Target, an ANTAR domain-containing protein from Cryobacterium: MTIESRQQIRQSESWYNPQVHQATGVIIAQTHADPDEALRRLVGHAESTGCPVDAVAADVIARRITFT

Starting minibinder: MSEKEILKKIKKLMKRIYNLIDEAEYIIEMLKKGDKSEIKKAKKLIKDGEKVLKEIVNMKGVPEEVFANQAYPINLLSFQIDLIKELLAQ

Co-folded model of the target and the binder:
């Protein structure tokens, strides 16, 4: 289990973006993932698509993206 | 469980989470100073914090907007627990 990617978000400007936290909450509601897993799913989607984490967060909040 | 009972339970769990966040802030400060007097409380906080986080994320029937609105303190406590574990391992 890697802590490094989670720590990088917590040390970045994205940690202070309320939408990033709101998006993790939506993911928790959809999947019942714990907070670390919800954040990993958000970051993983950003990495796989080449999109900024903040943009993916906005998409999750808008339900343009859903997790199963 | 009714919607009113779900929301009441969320409010109660969030109060526990905010109290744990405040306690964790103090414990982290003391552990960073090398003060070993709080190690027992730190281990208890990890246990209590993991329990409450597991309880709230596994709640059924919670509206998505409720989790979205409460996500920051949930994520903060989860981070604080990880940090306390790292400090105890030093």
């Amino acid at each position: 289990m890697t802590i490094e990617s989670r720590q990088q978000i917590r040390q970045s400007e994205s940690w202070y973006n309320p939408q990033v936290h709101q998006a993790t909450g939506v993911i928790i509601a959809q999947t019942h993932a714990d907070p670390d897993e919800a954040l990993r799913r958000l970051v993983g989607h950003a990495e796989s698509t080449g999109c900024p984490v903040d943009a993916v967060a906005a998409d999750v909040i808008a339900r343009r993206i859903t997790f199963t | 469980m009714s919607e009113k009972e779900i929301l009441k339970k969320i409010k109660k769990l969030m109060k526990r989470i905010y109290n744990l966040i405040d306690e964790a802030e103090y414990i982290i400060e003391m552990l960073k100073k090398g003060d070993k007097s709080e190690i027992k409380k730190a281990k208890k906080l990890i246990k209590d914090g993991e329990k409450v986080l597991k309880e709230i994320v596994n709640m059924k029937g919670v509206p998505e907007e409720v989790f979205a609105n409460q996500a920051y303190p949930i994520n903060l406590l989860s981070f604080q627990i990880d940090l306390i574990k790292e400090l105890l391992a030093q």

Every structure and outcome here is computed, and none has been checked by experiment.

## Design 1

The edits are M to P at position 1, V to S at 57 and A to V at 68. In this variant, the predicted interaction with the target is weakened. Position 1 stays clear of the interface. On helix 2, S57 keeps the backbone hydrogen bond to target H32 but gives up valine's contact with target I28, while binder L53 reaches target P35. On helix 3, V68 meets target Q22 as alanine did. No edit can be singled out, and the starting design remains the current lead.

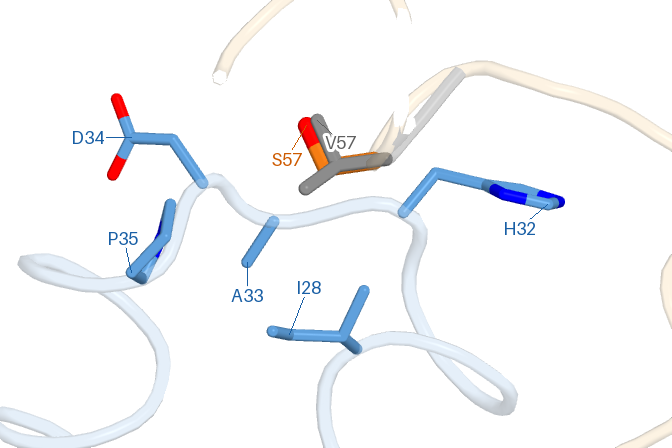
V to S at 57 near target I28, H32 and A33, with the old side chain gray, the new one orange and target residues blue. Each close-up shows one of several predicted models, with close polar atoms joined by dashes; a bond that most other predictions lack is treated as absent in the text.

## Design 2

With E to D at position 65 and L to I at 88, the expected strength of binding persists. E65 only grazes target R63, whereas the shorter D65 forms a salt bridge with it. Position 88 makes no lasting contact either way. The added charge pair brings no evident benefit, and neither edit is kept.

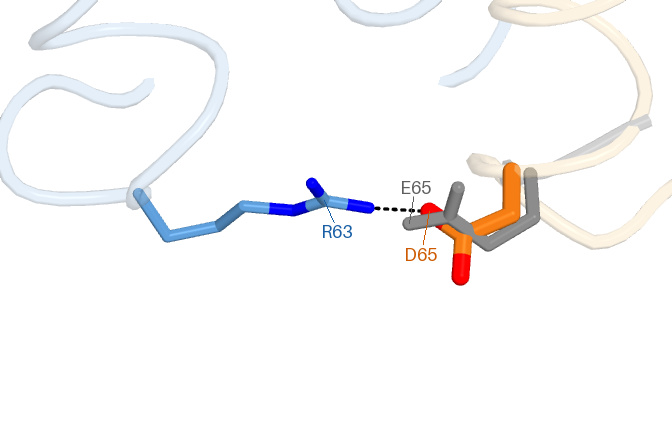
E to D at 65, beside target R63.

## Design 3

Relative to the current lead, A to G at position 24 and A to V at 68 give a poorer predicted binder. Position 24, in helix 1, is away from the target, and V68 still rests against target Q22, so the contacts offer no explanation. Both glycine and branched valine suit a helix less well than alanine, which may matter.

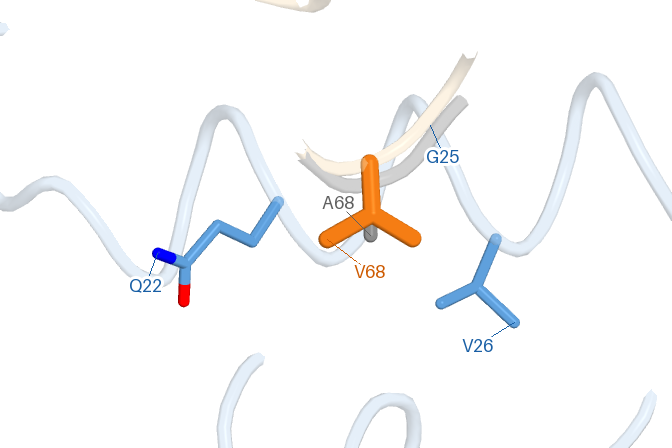
A to V at 68, with target Q22, G25 and V26.

## Design 4

This design combines E to H at position 64, E to R at 65 and A to I at 71. It is predicted to bind far more weakly, and cannot be placed reliably on the target. In the current lead, E64 touches target A29 and pairs with target R63, while A71 lies against target H21. Replacing both acids near R63, one with a positive charge, could be costly, as could the bulk at 71.

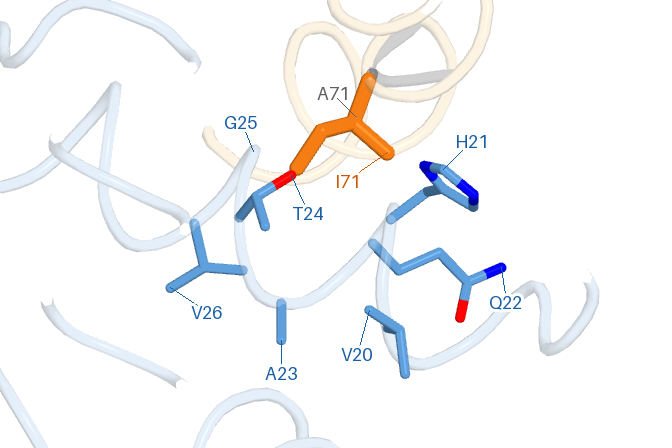
A to I at 71 near target H21, T24 and G25, overlaid on the current lead's pose.

## Design 5

With V to S at position 57, F to V at 67 and L to I at 83, the modelled interaction is strengthened. S57 loses target I28 but keeps its backbone bond to H32 and adds a hydrogen bond to the backbone of A33, a good use of a small hydroxyl beside a loop. V67 covers the same target patch as phenylalanine, G25, I28 and A29. Position 83 stays out of contact.

Elsewhere, binder L53 meets target P35, binder M59 makes a backbone hydrogen bond to target H32, and binder E64 reaches target Q30. A smaller residue at 67 may let the helices settle closer, though the credit is shared. All three edits enter the current lead.

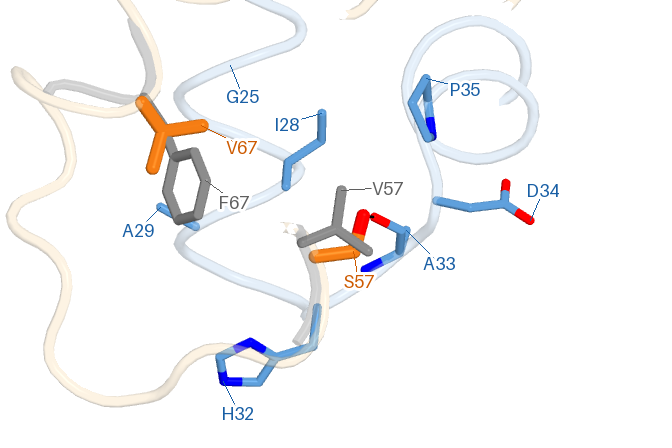
V to S at 57 and F to V at 67, with target G25, I28, A29, H32 and A33.

## Design 6

For E to Q at position 64, I to H at 74 and E to D at 86, predicted binding shrinks sharply, leaving no dependable arrangement. Glutamine keeps the size of E64 but lacks the charge that pairs with target R63. Histidine puts a polar ring where I74 meets the nonpolar target P35. E86 only skims target I3 and Q7, making the other edits likelier causes.

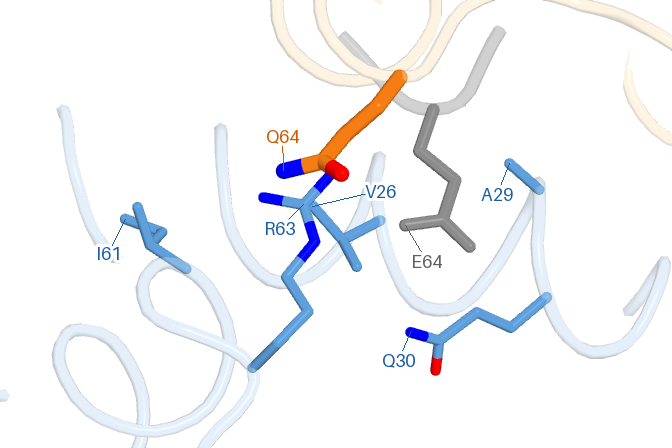
E to Q at 64 near target A29, Q30 and R63, overlaid on the current lead's pose.

## Design 7

Against the current lead, V to F at position 67 and F to M at 79 make a poorer binder in the prediction. The restored F67 still covers target G25, I28 and A29, and M79 takes over the contacts with target R10 and W15. Binder E64 shifts from resting against target Q30 to hydrogen bonding with it. The ring at 67 may be too bulky for this patch, but the contacts do not settle it.

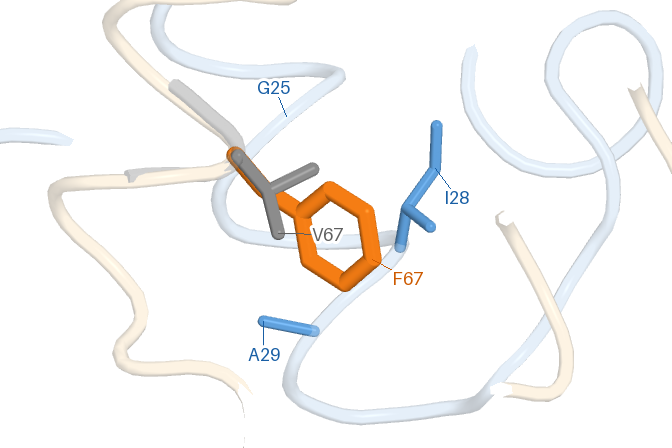
V to F at 67, with target G25, I28 and A29.

## Design 8

The variant with N to S at position 58 and F to M at 79 is expected to bind about as well as the current lead. Either residue at 58 just brushes target H32, and M79 again lies against target R10 and W15, while binder S57 loses its bond to target A33. Methionine seems tolerated at 79, which points toward F67 as the liability in design 7. Neither edit is kept.

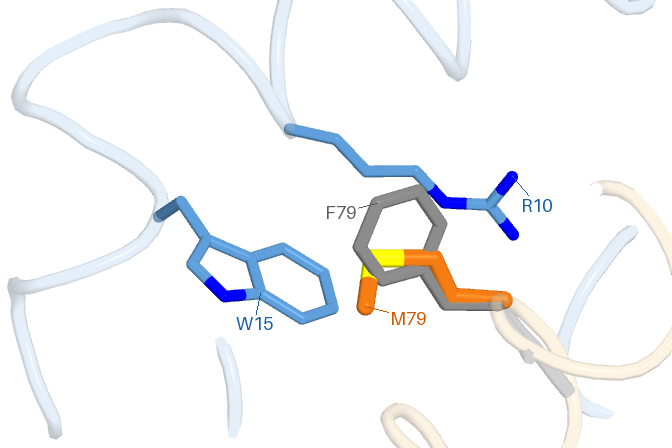
F to M at 79, beside target R10 and W15.

## Design 9

With V to P at position 62, F to Y at 79 and D to N at 82, the computed interaction is greatly weakened and the binding position becomes uncertain. D82 forms salt bridges with target R6 and R10, which asparagine cannot, and that may outweigh any relief from the like charge of target D36. Tyrosine also adds a hydroxyl near target R10 and W15, and proline constrains a binder loop that grazes target A29.

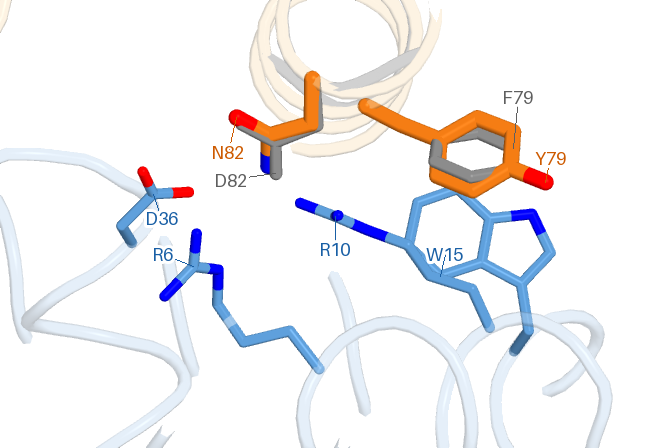
F to Y at 79 and D to N at 82 near target R6, R10, W15 and D36, overlaid on the current lead's pose.

## Design 10

For I to L at position 74 and F to M at 79, the predicted strength of binding grows. I74 sits against target P35, whereas L74 only lightly touches I28 and P35, and binder S78 loses its P35 contact. M79 retains target R10 and W15. The contacts do not account for the gain. Since M79 brought none in design 8, leucine or the pairing may be responsible, perhaps because leucine favors a helix. Both edits join the current lead.

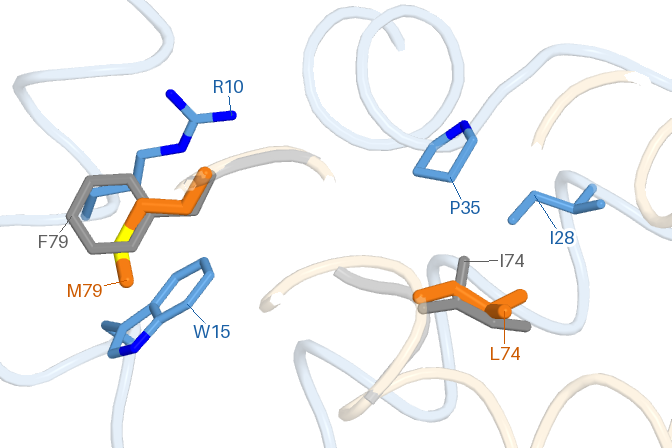
I to L at 74 and F to M at 79, with target R10, W15, I28 and P35.

## Design 11

Relative to the current lead, A to V at position 68, A to G at 71 and L to N at 76 make a much poorer predicted binder, with no trustworthy placement. The alanines lie against target Q22 and H21, and L76 skims target W15. Glycine removes the methyl group facing H21, and all three replacements could destabilize helix 3.

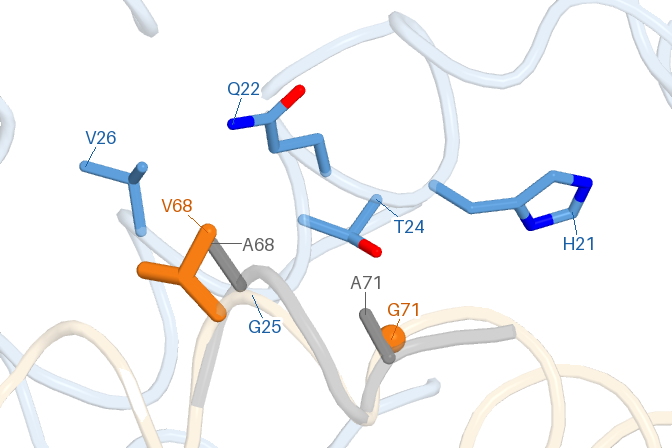
A to V at 68 and A to G at 71, with target H21, Q22 and G25.

## Design 12

The variant with N to S at position 58 and A to V at 68 binds more weakly in the model. S58 remains at the fringe of target H32. V68 extends from target Q22 to G25 and V26, while binder E64 loses target Q30. As S58 appeared harmless in design 8, valine is the likelier cause. Its extra contacts may reflect crowding against the target helix.

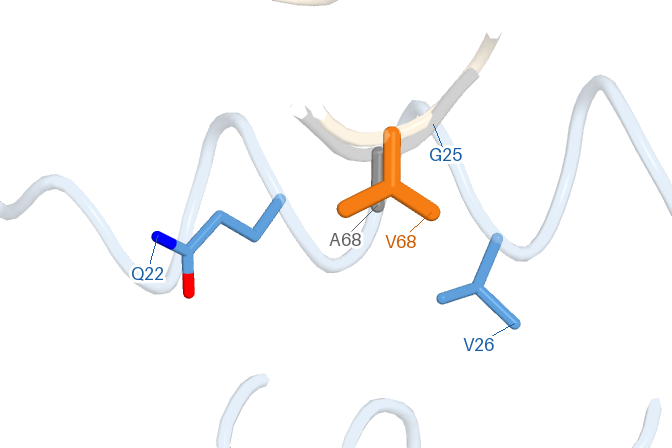
A to V at 68, facing target Q22, G25 and V26.

## Design 13

With M to L at position 59, A to Y at 68 and S to Y at 78, the predicted interaction is severely weakened, and no credible complex emerges. Loop residue M59 only brushes target H32. The tyrosines replace small residues at the interface, A68 against target Q22 and S78 hydrogen bonded to target D36. Either ring could hold the proteins apart.

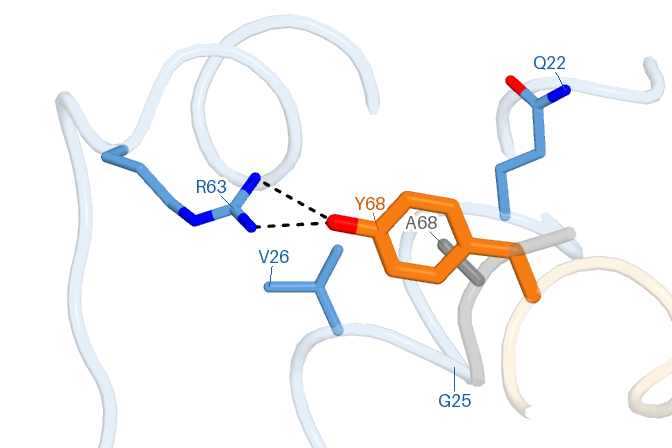
A to Y at 68, with target Q22, G25, V26 and R63.

## Design 14

For M to H at position 59, E to L at 64 and E to Q at 86, expected binding drops steeply, and the binder's placement is unresolved. Leucine might still touch target A29 but cannot form a salt bridge with R63. Glutamine could in principle keep the hydrogen bond that E86 makes to target Q7, and M59 is marginal, so suspicion falls mainly on position 64.

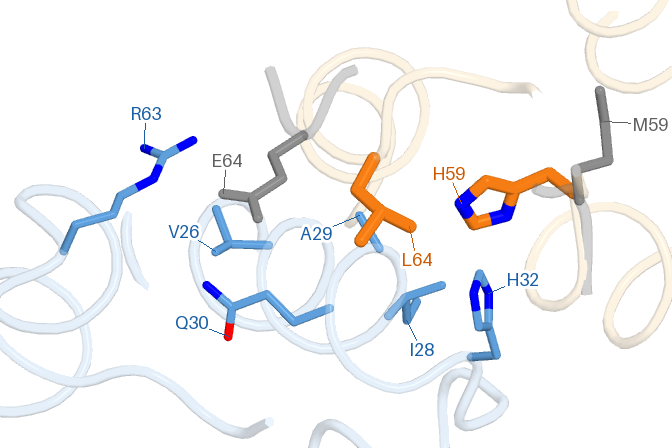
E to L at 64 and M to H at 59 near target A29, H32 and R63, overlaid on the current lead's pose.

## Design 15

Compared with the current lead, Y to L at position 72 and L to N at 76 give a roughly equivalent predicted binder. L72 keeps target H21 but loses W15, and N76 gives up leucine's faint contact with W15. These contacts with the tryptophan appear dispensable, and N76 alone is unlikely to explain design 11. The current lead is unchanged.

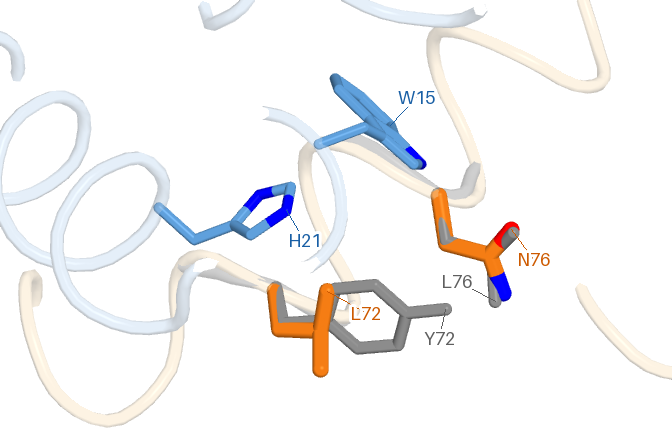
Y to L at 72 and L to N at 76, with target W15 and H21.

## Design 16

This variant has N to Q at position 58, V to S at 62 and E to W at 64. It is predicted to bind far more weakly, with no well-defined fit. N58 and V62 only graze target H32 and A29, respectively. Tryptophan removes the charge facing target R63 and adds a large ring beside A29 and Q30, making it the likeliest cause.

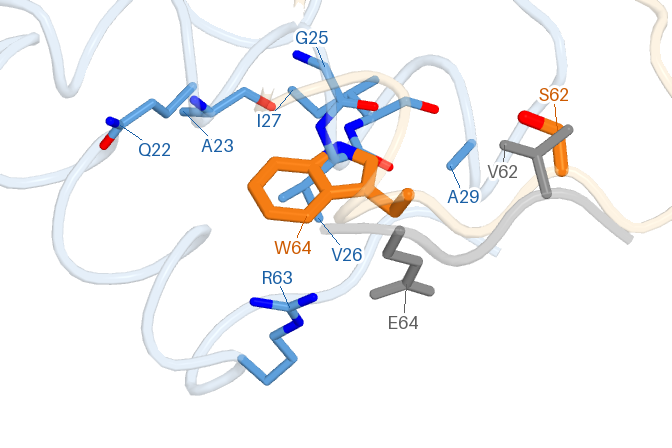
E to W at 64 and V to S at 62 near target V26, A29 and R63, overlaid on the current lead's pose.

## Design 17

With A to L at position 68 and L to M at 74, the modelled interaction is greatly weakened. L68 reaches target V26 as well as Q22, and M74 sits more fully against target I28 and P35, while binder E64 again loses target Q30. Leucine suits helices, so size at 68 is a better common explanation than helix preference, although M74 may contribute.

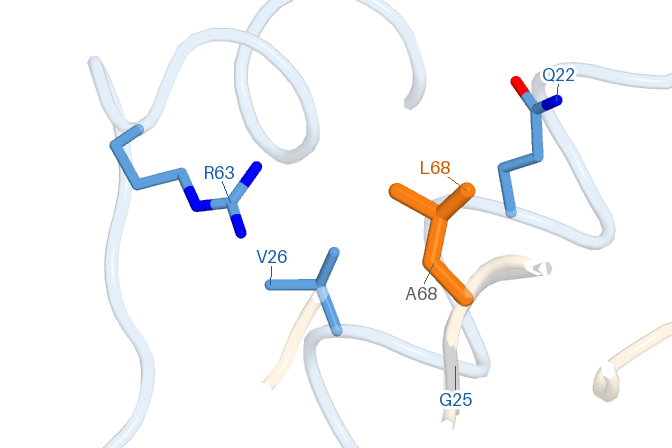
A to L at 68, with target Q22, G25, V26 and R63.

## Design 18

For E to D at position 64 and E to Y at 86, predicted binding falls sharply, and the complex cannot be modelled with confidence. Aspartate keeps the charge but may be too short to span target A29, Q30 and R63. Tyrosine replaces the acid that hydrogen bonds to target Q7, so it could share the blame.

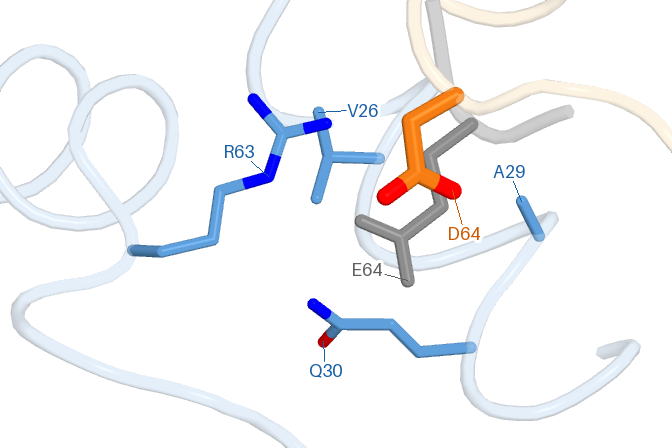
E to D at 64 near target A29, Q30 and R63, overlaid on the current lead's pose.

## Design 19

Relative to the current lead, S to N at position 57, M to T at 59 and Y to Q at 72 yield a far poorer predicted binder, without a reliable orientation. Asparagine may not fit where S57 bonds to target H32 and A33, and threonine alters the adjoining binder loop. Glutamine is more polar than either the tyrosine or the leucine that suited 72 beside target H21. These effects cannot be separated.

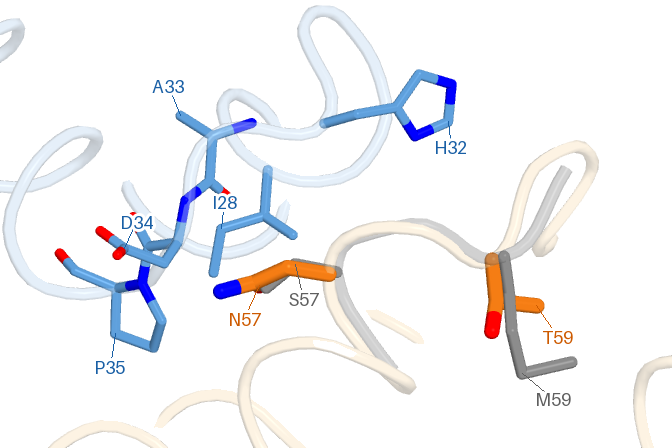
S to N at 57 and M to T at 59 near target H32 and A33, overlaid on the current lead's pose.

## What the target wants

Design 10 is the best overall, with a confidently modelled interface and far better predicted binding than the start. It carries V to S at 57, F to V at 67, I to L at 74, F to M at 79 and L to I at 83.

Its sequence: MSEKEILKKIKKLMKRIYNLIDEAEYIIEMLKKGDKSEIKKAKKLIKDGEKVLKEISNMKGVPEEVVANQAYPLNLLSMQIDIIKELLAQ

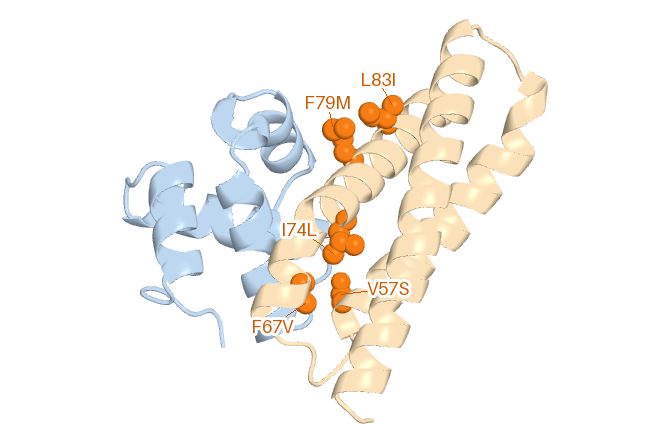
The final complex, with the target pale blue, the binder pale orange and side chains that differ from the start as orange spheres.

The predictions favor a binder whose helix 3 presents compact nonpolar side chains to the target helix running from H21 to Q30. That means V67 over target G25, I28 and A29, A68 against Q22, and A71 against H21. Tyrosine or leucine serves at 72, leucine at 74, and methionine or phenylalanine at 79, facing target R10 and W15. From helix 2, L53 meets target P35 and S57 bonds to the target loop at H32 and A33.

Around this core, the favored design has acids facing the target's arginines, E64 for R63 and D82 for R6 and R10. Hydrogen bonds link binder N75, never varied, to target H21 and T24, binder S78 to target D36, and binder E86 to target Q7.

The predictions argue most consistently against enlarging A68 or replacing E64, even with glutamine or aspartate. More tentatively, they disfavor aromatic rings at 67 and 78, changes at 71, and removing the charge at 82. Because edits always came in groups, these preferences are inferences, and added contacts alone are a poor guide to predicted binding.